The surface this binder covered was a mostly helical face of a histidine kinase from Aliarcobacter, where exposed hydrophobic side chains lay among polar ones. The binder was a 122-residue nanobody, and residues are numbered sequentially along each chain, not by an antibody scheme. All structures were computed, and every change in binding described here was predicted rather than measured.

Target sequence: MNKKVSTILGSFHENQYSQVILNLLTNAKDVLVLRNIDNPSIKIVLDTKKDRSIVYISDNGGGIEEDKKDLIFEPYFTTKQKGSGIGLYMSKMIIEKHFKGKIEVENTKVGATFIVYS

Starting nanobody: QVQLQESGGGLVQAGGSLRLSCAKSGRPLIVLMFGWFRQAPGKEREFVAAIVWSIGATNYADSVKGRFTILRDKGMNTAYLQMNSLEPEDTAVYYCAAAINIDGGGNMEQFWGQGTQVTVSS

This is the structural model for those sequences.
């Protein structure tokens, strides 16, 4: 796995923000393992736009089915398959309700990119 | 071993109130989130409310906003659902769920209670 970490801003909230980043990294790793990706890769990019921190977490795990993109951030306790989705819902609540930011996902040609605005 | 125990269900007339409780017991693992869900006969289980344990951030289904409040007592490892202005459409089995950090390294599992019946009569 390829991993690039950048700490440009210096205002990282250890417990809550770190939990979000770890959840997203774990999600990416789980997809790469489940799908047995030959040359697995996770890339992390830190950026700043309009005074907001932006973190991109990209994998080459094949992306998210289009009919599920709107569903991956829903409360997985009841609406989705057992197992993997609760971390994404919690991440959304932390980012959007606590940090007043946004969390999104986009498919690329080779995988998915999660985008965290805080 | 982690266990979730719901209580507080029962029969209530429309317009009435109930408070549900969900107590976590067993291993002293860190709770990350509690949620309440419900399932009416013949319907899929649906989200009702959730609270992020550390920060108290809450979210509600649109159908219960303004009537239901999720609350936490961190010292007792207990979440509550205060249900006011109950309607017959709120009749369901209510389930408590928790996301719990099982290894201290960011891995979490989802645990469910057995459910408690709430019946709202007209």
């Amino acid at each position: 796995m390829n991993k690039k970490v950048s700490t440009i801003l210096g205002s990282f909230h250890e417990n809550q923000y770190s939990q979000v980043i770890l959840n997203l990294l774990t999600n990416a790793k789980d997809v790469l393992v489940l799908r047995n990706i030959d040359n697995p890769s996770i890339k992390i990019v830190l950026d700043t736009k309009k005074d907001r921190s932006i973190v991109y977490i990209s994998d080459n795990g094949g992306g998210i089915e289009e009919d599920k993109k709107d569903l991956i951030f829903e409360p997985y306790f009841t609406t989705k398959q057992k197992g993997s989705g609760i971390g994404l819902y919690m991440s959304k609540m932390i980012i959007e309700k606590h940090f007043k930011g946004k969390i999104e996902v986009e498919n690329t040609k080779v995988g998915a990119t999660f985008i965290v605005y805080s | 071993q982690v266990q979730l125990q719901e209580s507080g269900g029962g029969l209530v007339q429309a317009g009435g109130s109930l408070r549900l409780s969900c107590a976590k017991s067993g291993r002293p693992l860190i709770v990350l989130m509690f949620g309440w869900f419900r399932q009416a006969p013949g319907k899929e289980r649906e989200f009702v409310a959730a609270i992020v344990w550390s920060i108290g951030a809450t979210n509600y289904a649109d159908s219960v906003k303004g009537r239901f409040t999720i609350l936490r007592d961190k010292g007792m490892n207990t979440a509550y659902l205060q249900m006011n202005s109950l309607e017959p459409e709120d009749t369901a089995v209510y389930y408590c769920a928790a996301a719990i950090n099982i290894d201290g390294g960011g891995n979490m599992e989802q645990f469910w209670g057995q459910g408690t019946q709430v019946t709202v009569s007209s």

In the starting model, the binder's CDR1 lay against target F77, I86, Y89 and M90. CDR2 covered target M93, I94 and H98 and made hydrogen bonds to Q16, Y89 and K97. CDR3 and the framework met the target around P75, F77, I86 and G87. This was the first working design, and each variant was built from the working design of the time and compared with it.

Introducing L32F and S54N was predicted to lower binding. In CDR1, the phenylalanine packed on target M90 as the leucine had, and in CDR2 the asparagine kept the serine's hydrogen bond to target Q16. Binder M108 also gained contact with target M90. These contacts did not explain the loss, and neither substitution was kept.

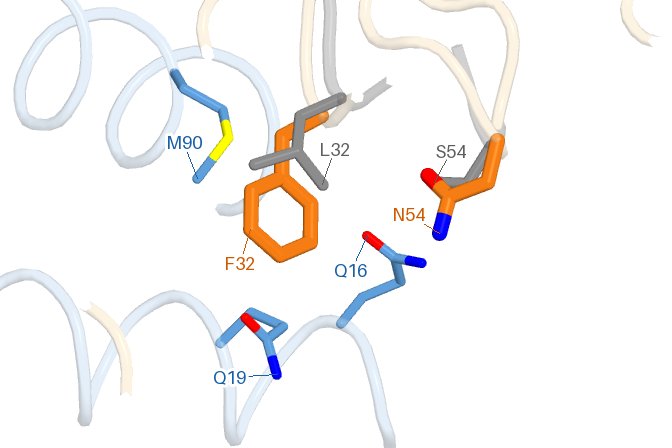
L32F and S54N near target Q16, Q19 and M90, with old side chains in gray, new ones in orange and target residues in blue. Here and below, any dashes link polar atoms that lie close in one sampled model; only those that persist from model to model count as bonds in the text.

For I55Y with T58Q, both in CDR2, the short version was likely worse binding. The tyrosine added a hydrogen bond to the backbone of target Q16 but lost the isoleucine's packing on I94. The glutamine only grazed target M93 and K97, without the backbone hydrogen bond that binder T58 had made to K97. Either loss could have been responsible, and the pair was dropped.

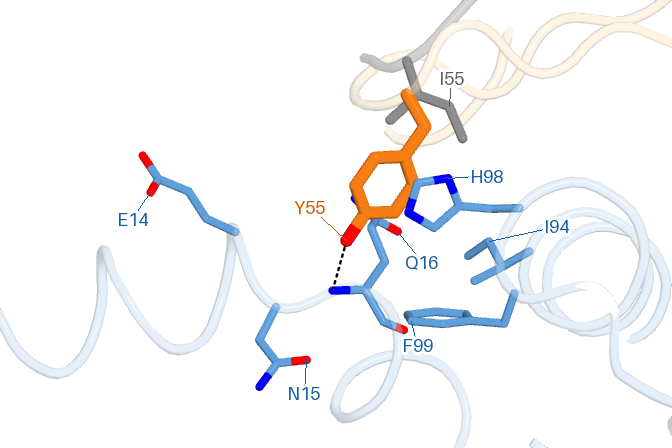
I55Y beside target Q16, I94 and H98.

A57L came out as a predicted gain for binding. The CDR2 alanine had hardly reached target M93 and K97, whereas the leucine packed on both. A longer nonpolar side chain can cover both a methionine and the hydrocarbon stem of a lysine, which probably outweighed the loss of contact between binder I55 and target I94. This variant became the working design.

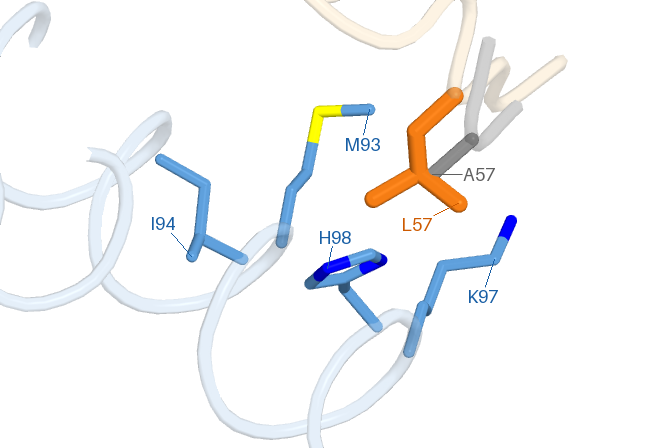
A57L with target M93, I94, K97 and H98.

Relative to the working design, N107H made the modelled interaction neither stronger nor weaker. The CDR3 asparagine had brushed target T26 and K29, while the histidine packed on T26 and hydrogen-bonded to D30. Binder M108 also picked up target M90. A polar bond at an interface edge competes with water, which may be why it bought nothing, and N107 stayed.

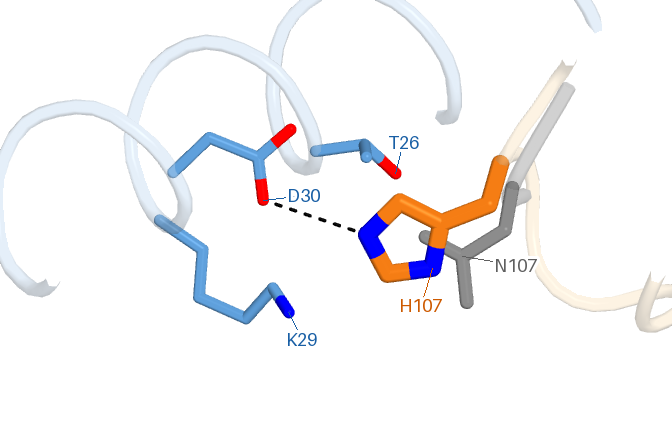
N107H near target T26, K29 and D30.

Carrying M33F, the modelled complex appeared about as stable as the working design. The CDR1 ring kept the methionine's contacts with target Y89 and M90 and exchanged F77 for I86. Binder M108 moved from target I86 to N23, and binder Q110 gained a hydrogen bond to the I86 backbone, but binder L32 and A97 lost their packing on target M90 and F77, respectively. Gains and losses seemed to cancel, and the variant was set aside.

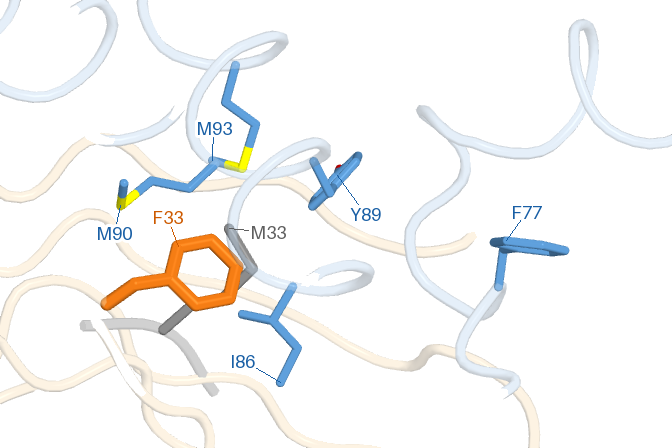
M33F among target F77, I86, Y89, M90 and M93.

L32I with N107T was flagged as a possible affinity loss. The isoleucine still packed on target M90, and the threonine only skimmed target K82 instead of T26 and K29. Binder M33 gained target I86, but binder M108 came off target I86 and G87, and framework W112 came off target T78. That loosening may explain the result, though it could not be traced to either substitution. Both were discarded.

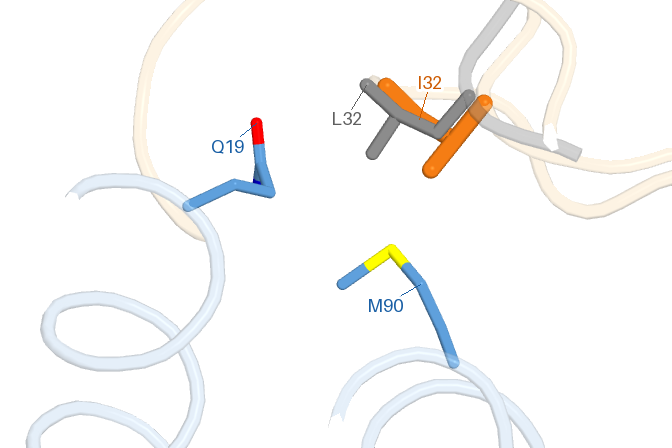
L32I beside target Q19 and M90.

Introducing G106S was expected to leave binding much as it was. The CDR3 glycine had lain in faint contact with target L22 and T26, and the serine formed a hydrogen bond to T26. As at binder position 107, an added polar bond on this flank brought no evident benefit, so the working design stood.

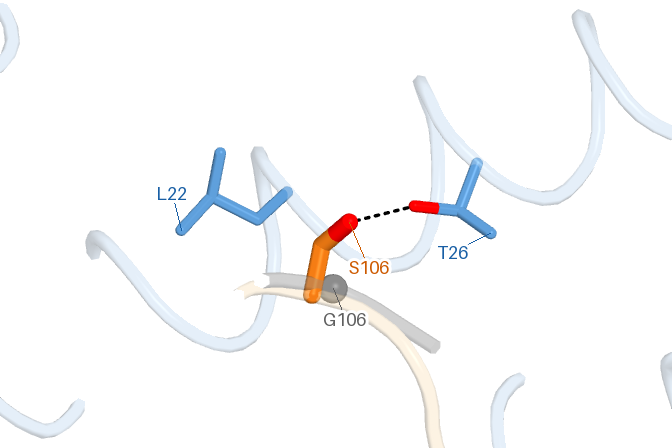
G106S next to target L22 and T26.

The forecast for F34M with E109Y was far worse binding, and the variant could not be placed on the target with confidence. Binder F34 in CDR1 had made no steady target contact, and E109 in CDR3 had packed on target K82. The methionine may have disturbed the nanobody's core, or the tyrosine may have removed a useful charge beside the lysine. Both explanations were speculative, and the pair was rejected.

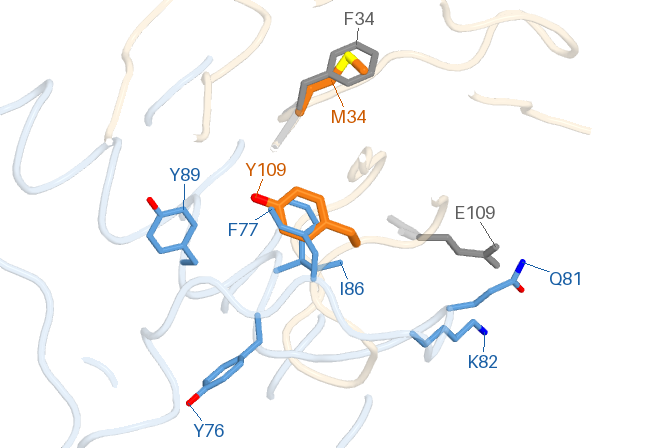
E109Y and F34M laid onto the earlier design's pose, with target Y76, F77, K82 and I86 among the residues drawn.

L57Y with G106S amounted to a large predicted loss for binding, and no reliable pose emerged. Since G106S alone had been neutral in the same working design, suspicion fell on the tyrosine. The site on target M93 and K97 that had suited leucine better than alanine may not have accommodated a long, rigid ring. Binder L57 stayed, as did G106.

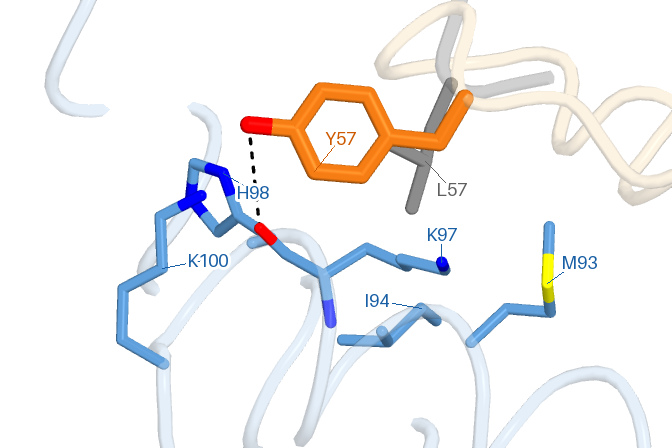
L57Y with target M93, I94, K97 and H98.

Compared with the working design, I102V left the predicted interaction about equally strong. Neither side chain at this CDR3 position made steady contact with the target, so removing a methylene plausibly mattered little. Binder M33 gained target I86 while binder W112 lost target T78. The substitution was not adopted.

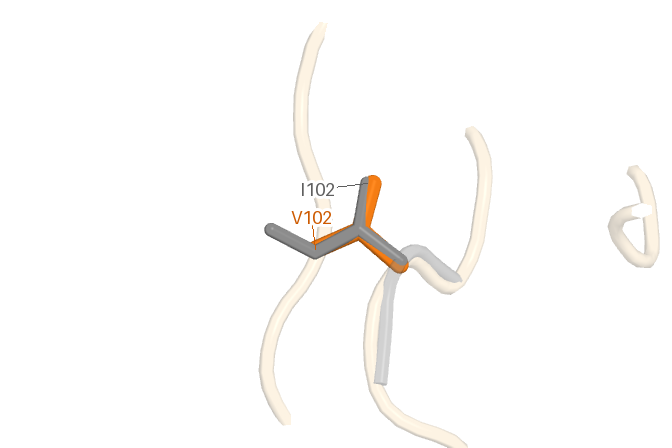
I102V, with the old binder laid onto the new pose and no target residue close enough to draw.

With M33F and V52I, the modelled complex appeared more stable than the working design. Binder F33 again packed on target I86, Y89 and M90. In CDR2, the isoleucine kept the valine's contacts with target M93 and I94 and also reached M90. Binder A50 settled on target M93 and binder M108 moved from target I86 to M90, while binder F37 and A97 left target F77.

Because M33F alone had been neutral, the gain probably came from V52I, either by itself or together with the ring. Its extra carbon seemed to fill space between the target's methionines. Both substitutions entered the working design.

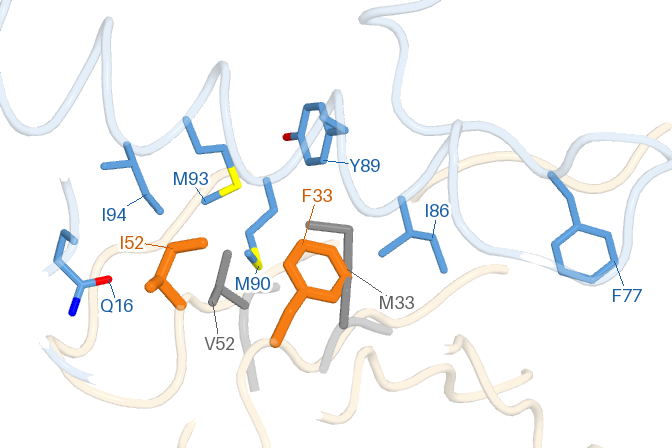
M33F and V52I with target I86, Y89, M90, M93 and I94.

G106S with M108Y raised a flag for a possible drop in affinity. The serine packed on target L22 and hydrogen-bonded to T26. The CDR3 tyrosine kept the methionine's contact with target G87 and added a hydrogen bond to its backbone, but gave up M90. With the serine previously neutral on its own, the likelier cause was trading flexible, nonpolar packing on target M90 for a polar bond. The variant was dropped.

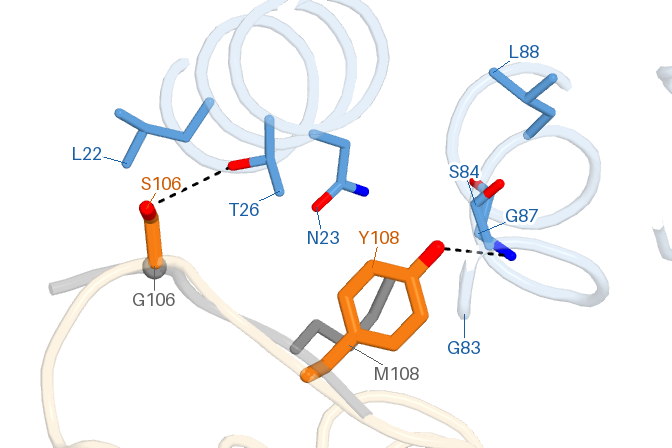
M108Y and G106S near target L22, N23, T26 and G87.

Introducing A97L and G106S was predicted to raise binding. At the base of CDR3, the alanine had scarcely touched target I86, and the leucine packed against it. Framework F37 and W112 both gained target T79, although binder M108 lost target G87 and binder Q110 lost its packing on target I86. The serine only brushed target L22 and T26. Given its neutral showing alone in an earlier design, the leucine's hydrophobic contact was the more plausible source of the gain. Both were carried forward.

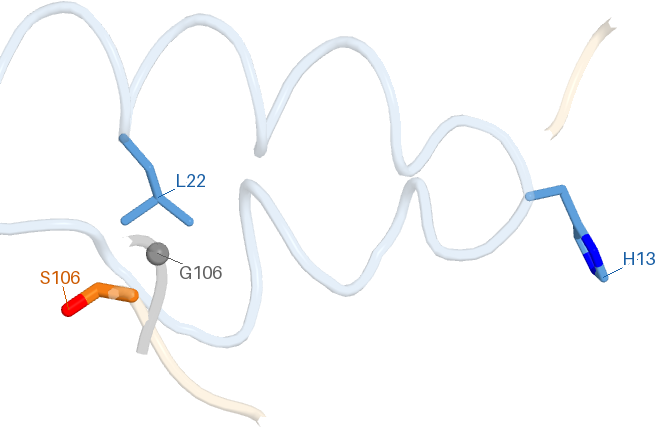
G106S near target H13 and L22.

In short, A50H with S54K in CDR2 meant likely much worse binding. The histidine kept the alanine's contact with target M93 and added packing and a hydrogen bond to Y89, while the lysine lost the serine's hydrogen bond to target Q16. Binder S106 and Q110 gained contacts, but binder F37, F47 and L57 came away from target P75, Y89 and H98, respectively. Crowding by the histidine, the missing bond or both could have been at fault. Neither substitution was kept.

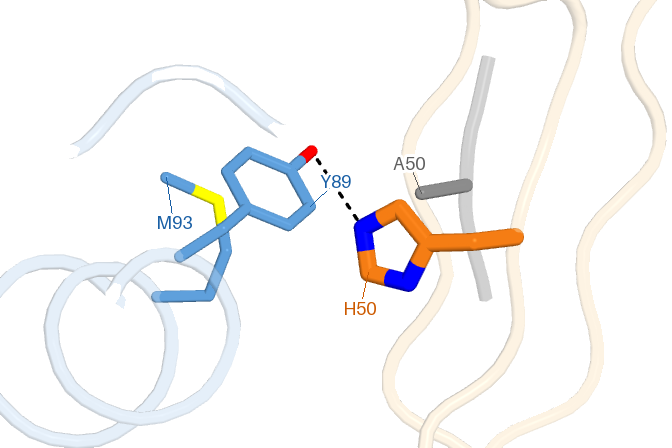
A50H against target Y89 and M93.

F33E with T58A registered as a severe predicted loss, leaving no dependable model of the complex. Binder F33 had sat on target I86, Y89 and M90, where burying a carboxylate would be expected to be costly. Binder T58 had bonded to target K97 through the backbone, which alanine could in principle still do. That made the glutamate the stronger suspect, though it was not tested alone. The working design was unchanged.

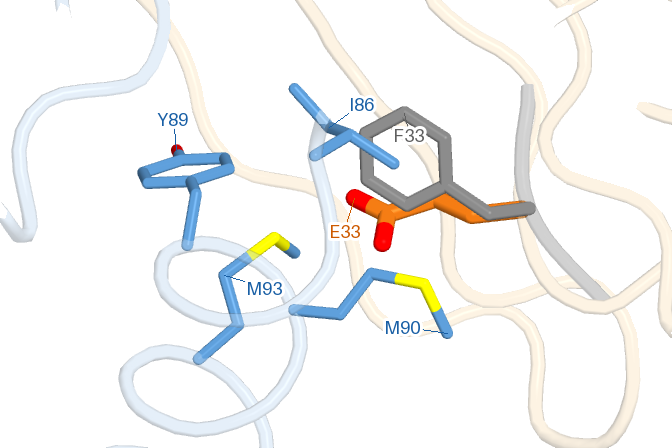
F33E laid onto the earlier design's pose, with target I86, Y89, M90 and M93.

Against the working design, N59T with S106P made the computed interaction far weaker. The shorter CDR2 threonine kept the hydrogen bond to target Y89 and packed on Y89 and M93, but lost both the asparagine's bond to K97 and its packing there. The proline packed on target L22 and made a backbone hydrogen bond to T26, and binder Q110 regained packing on target I86. Losing the lysine may have been decisive, though proline could also have strained CDR3. The pair was rejected.

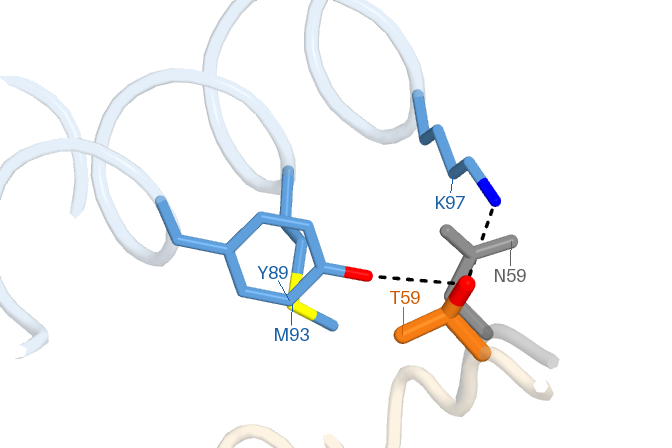
N59T with target Y89, M93 and K97.

The best design overall therefore carried M33F, V52I, A57L, A97L and G106S. It was predicted to bind far better than the starting nanobody, and its interface was modelled with confidence.

Final nanobody: QVQLQESGGGLVQAGGSLRLSCAKSGRPLIVLFFGWFRQAPGKEREFVAAIIWSIGLTNYADSVKGRFTILRDKGMNTAYLQMNSLEPEDTAVYYCLAAINIDGGSNMEQFWGQGTQVTVSS

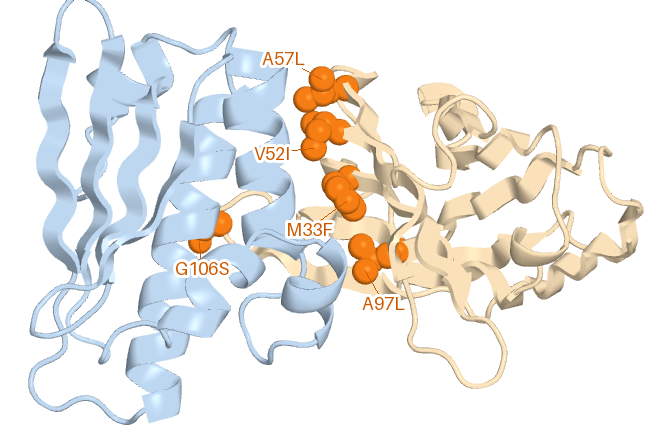
The whole final complex, with the target in pale blue, the binder in pale orange and the side chains that differ from the start as orange spheres.

On this target, the predictions favored close nonpolar coverage of the helical patch formed by I86, Y89, M90, M93 and I94. Each improvement included a modest aliphatic enlargement: binder L57 over target M93 and K97, binder I52 over target M90, M93 and I94, and binder L97 on target I86. Binder position 33 accepted methionine or phenylalanine, and position 108 appeared better served by methionine than tyrosine. The framework aromatics F37, F47 and W112 completed the interface on target P75, T79 and Y89.

The predictions also favored keeping the CDR2 hydrogen bonds, from binder S54 to target Q16, from the T58 backbone to target K97, and from N59 to target Y89 and K97. Every variant seen to lose one fared worse, though always with a second substitution present. Extra bonds toward target T26 and D30 offered no predicted advantage. With the same caution about paired substitutions, the models argued against a charge at binder position 33, bulky rings at 50, 55 or 57, replacing L32, and changing F34 and E109 together.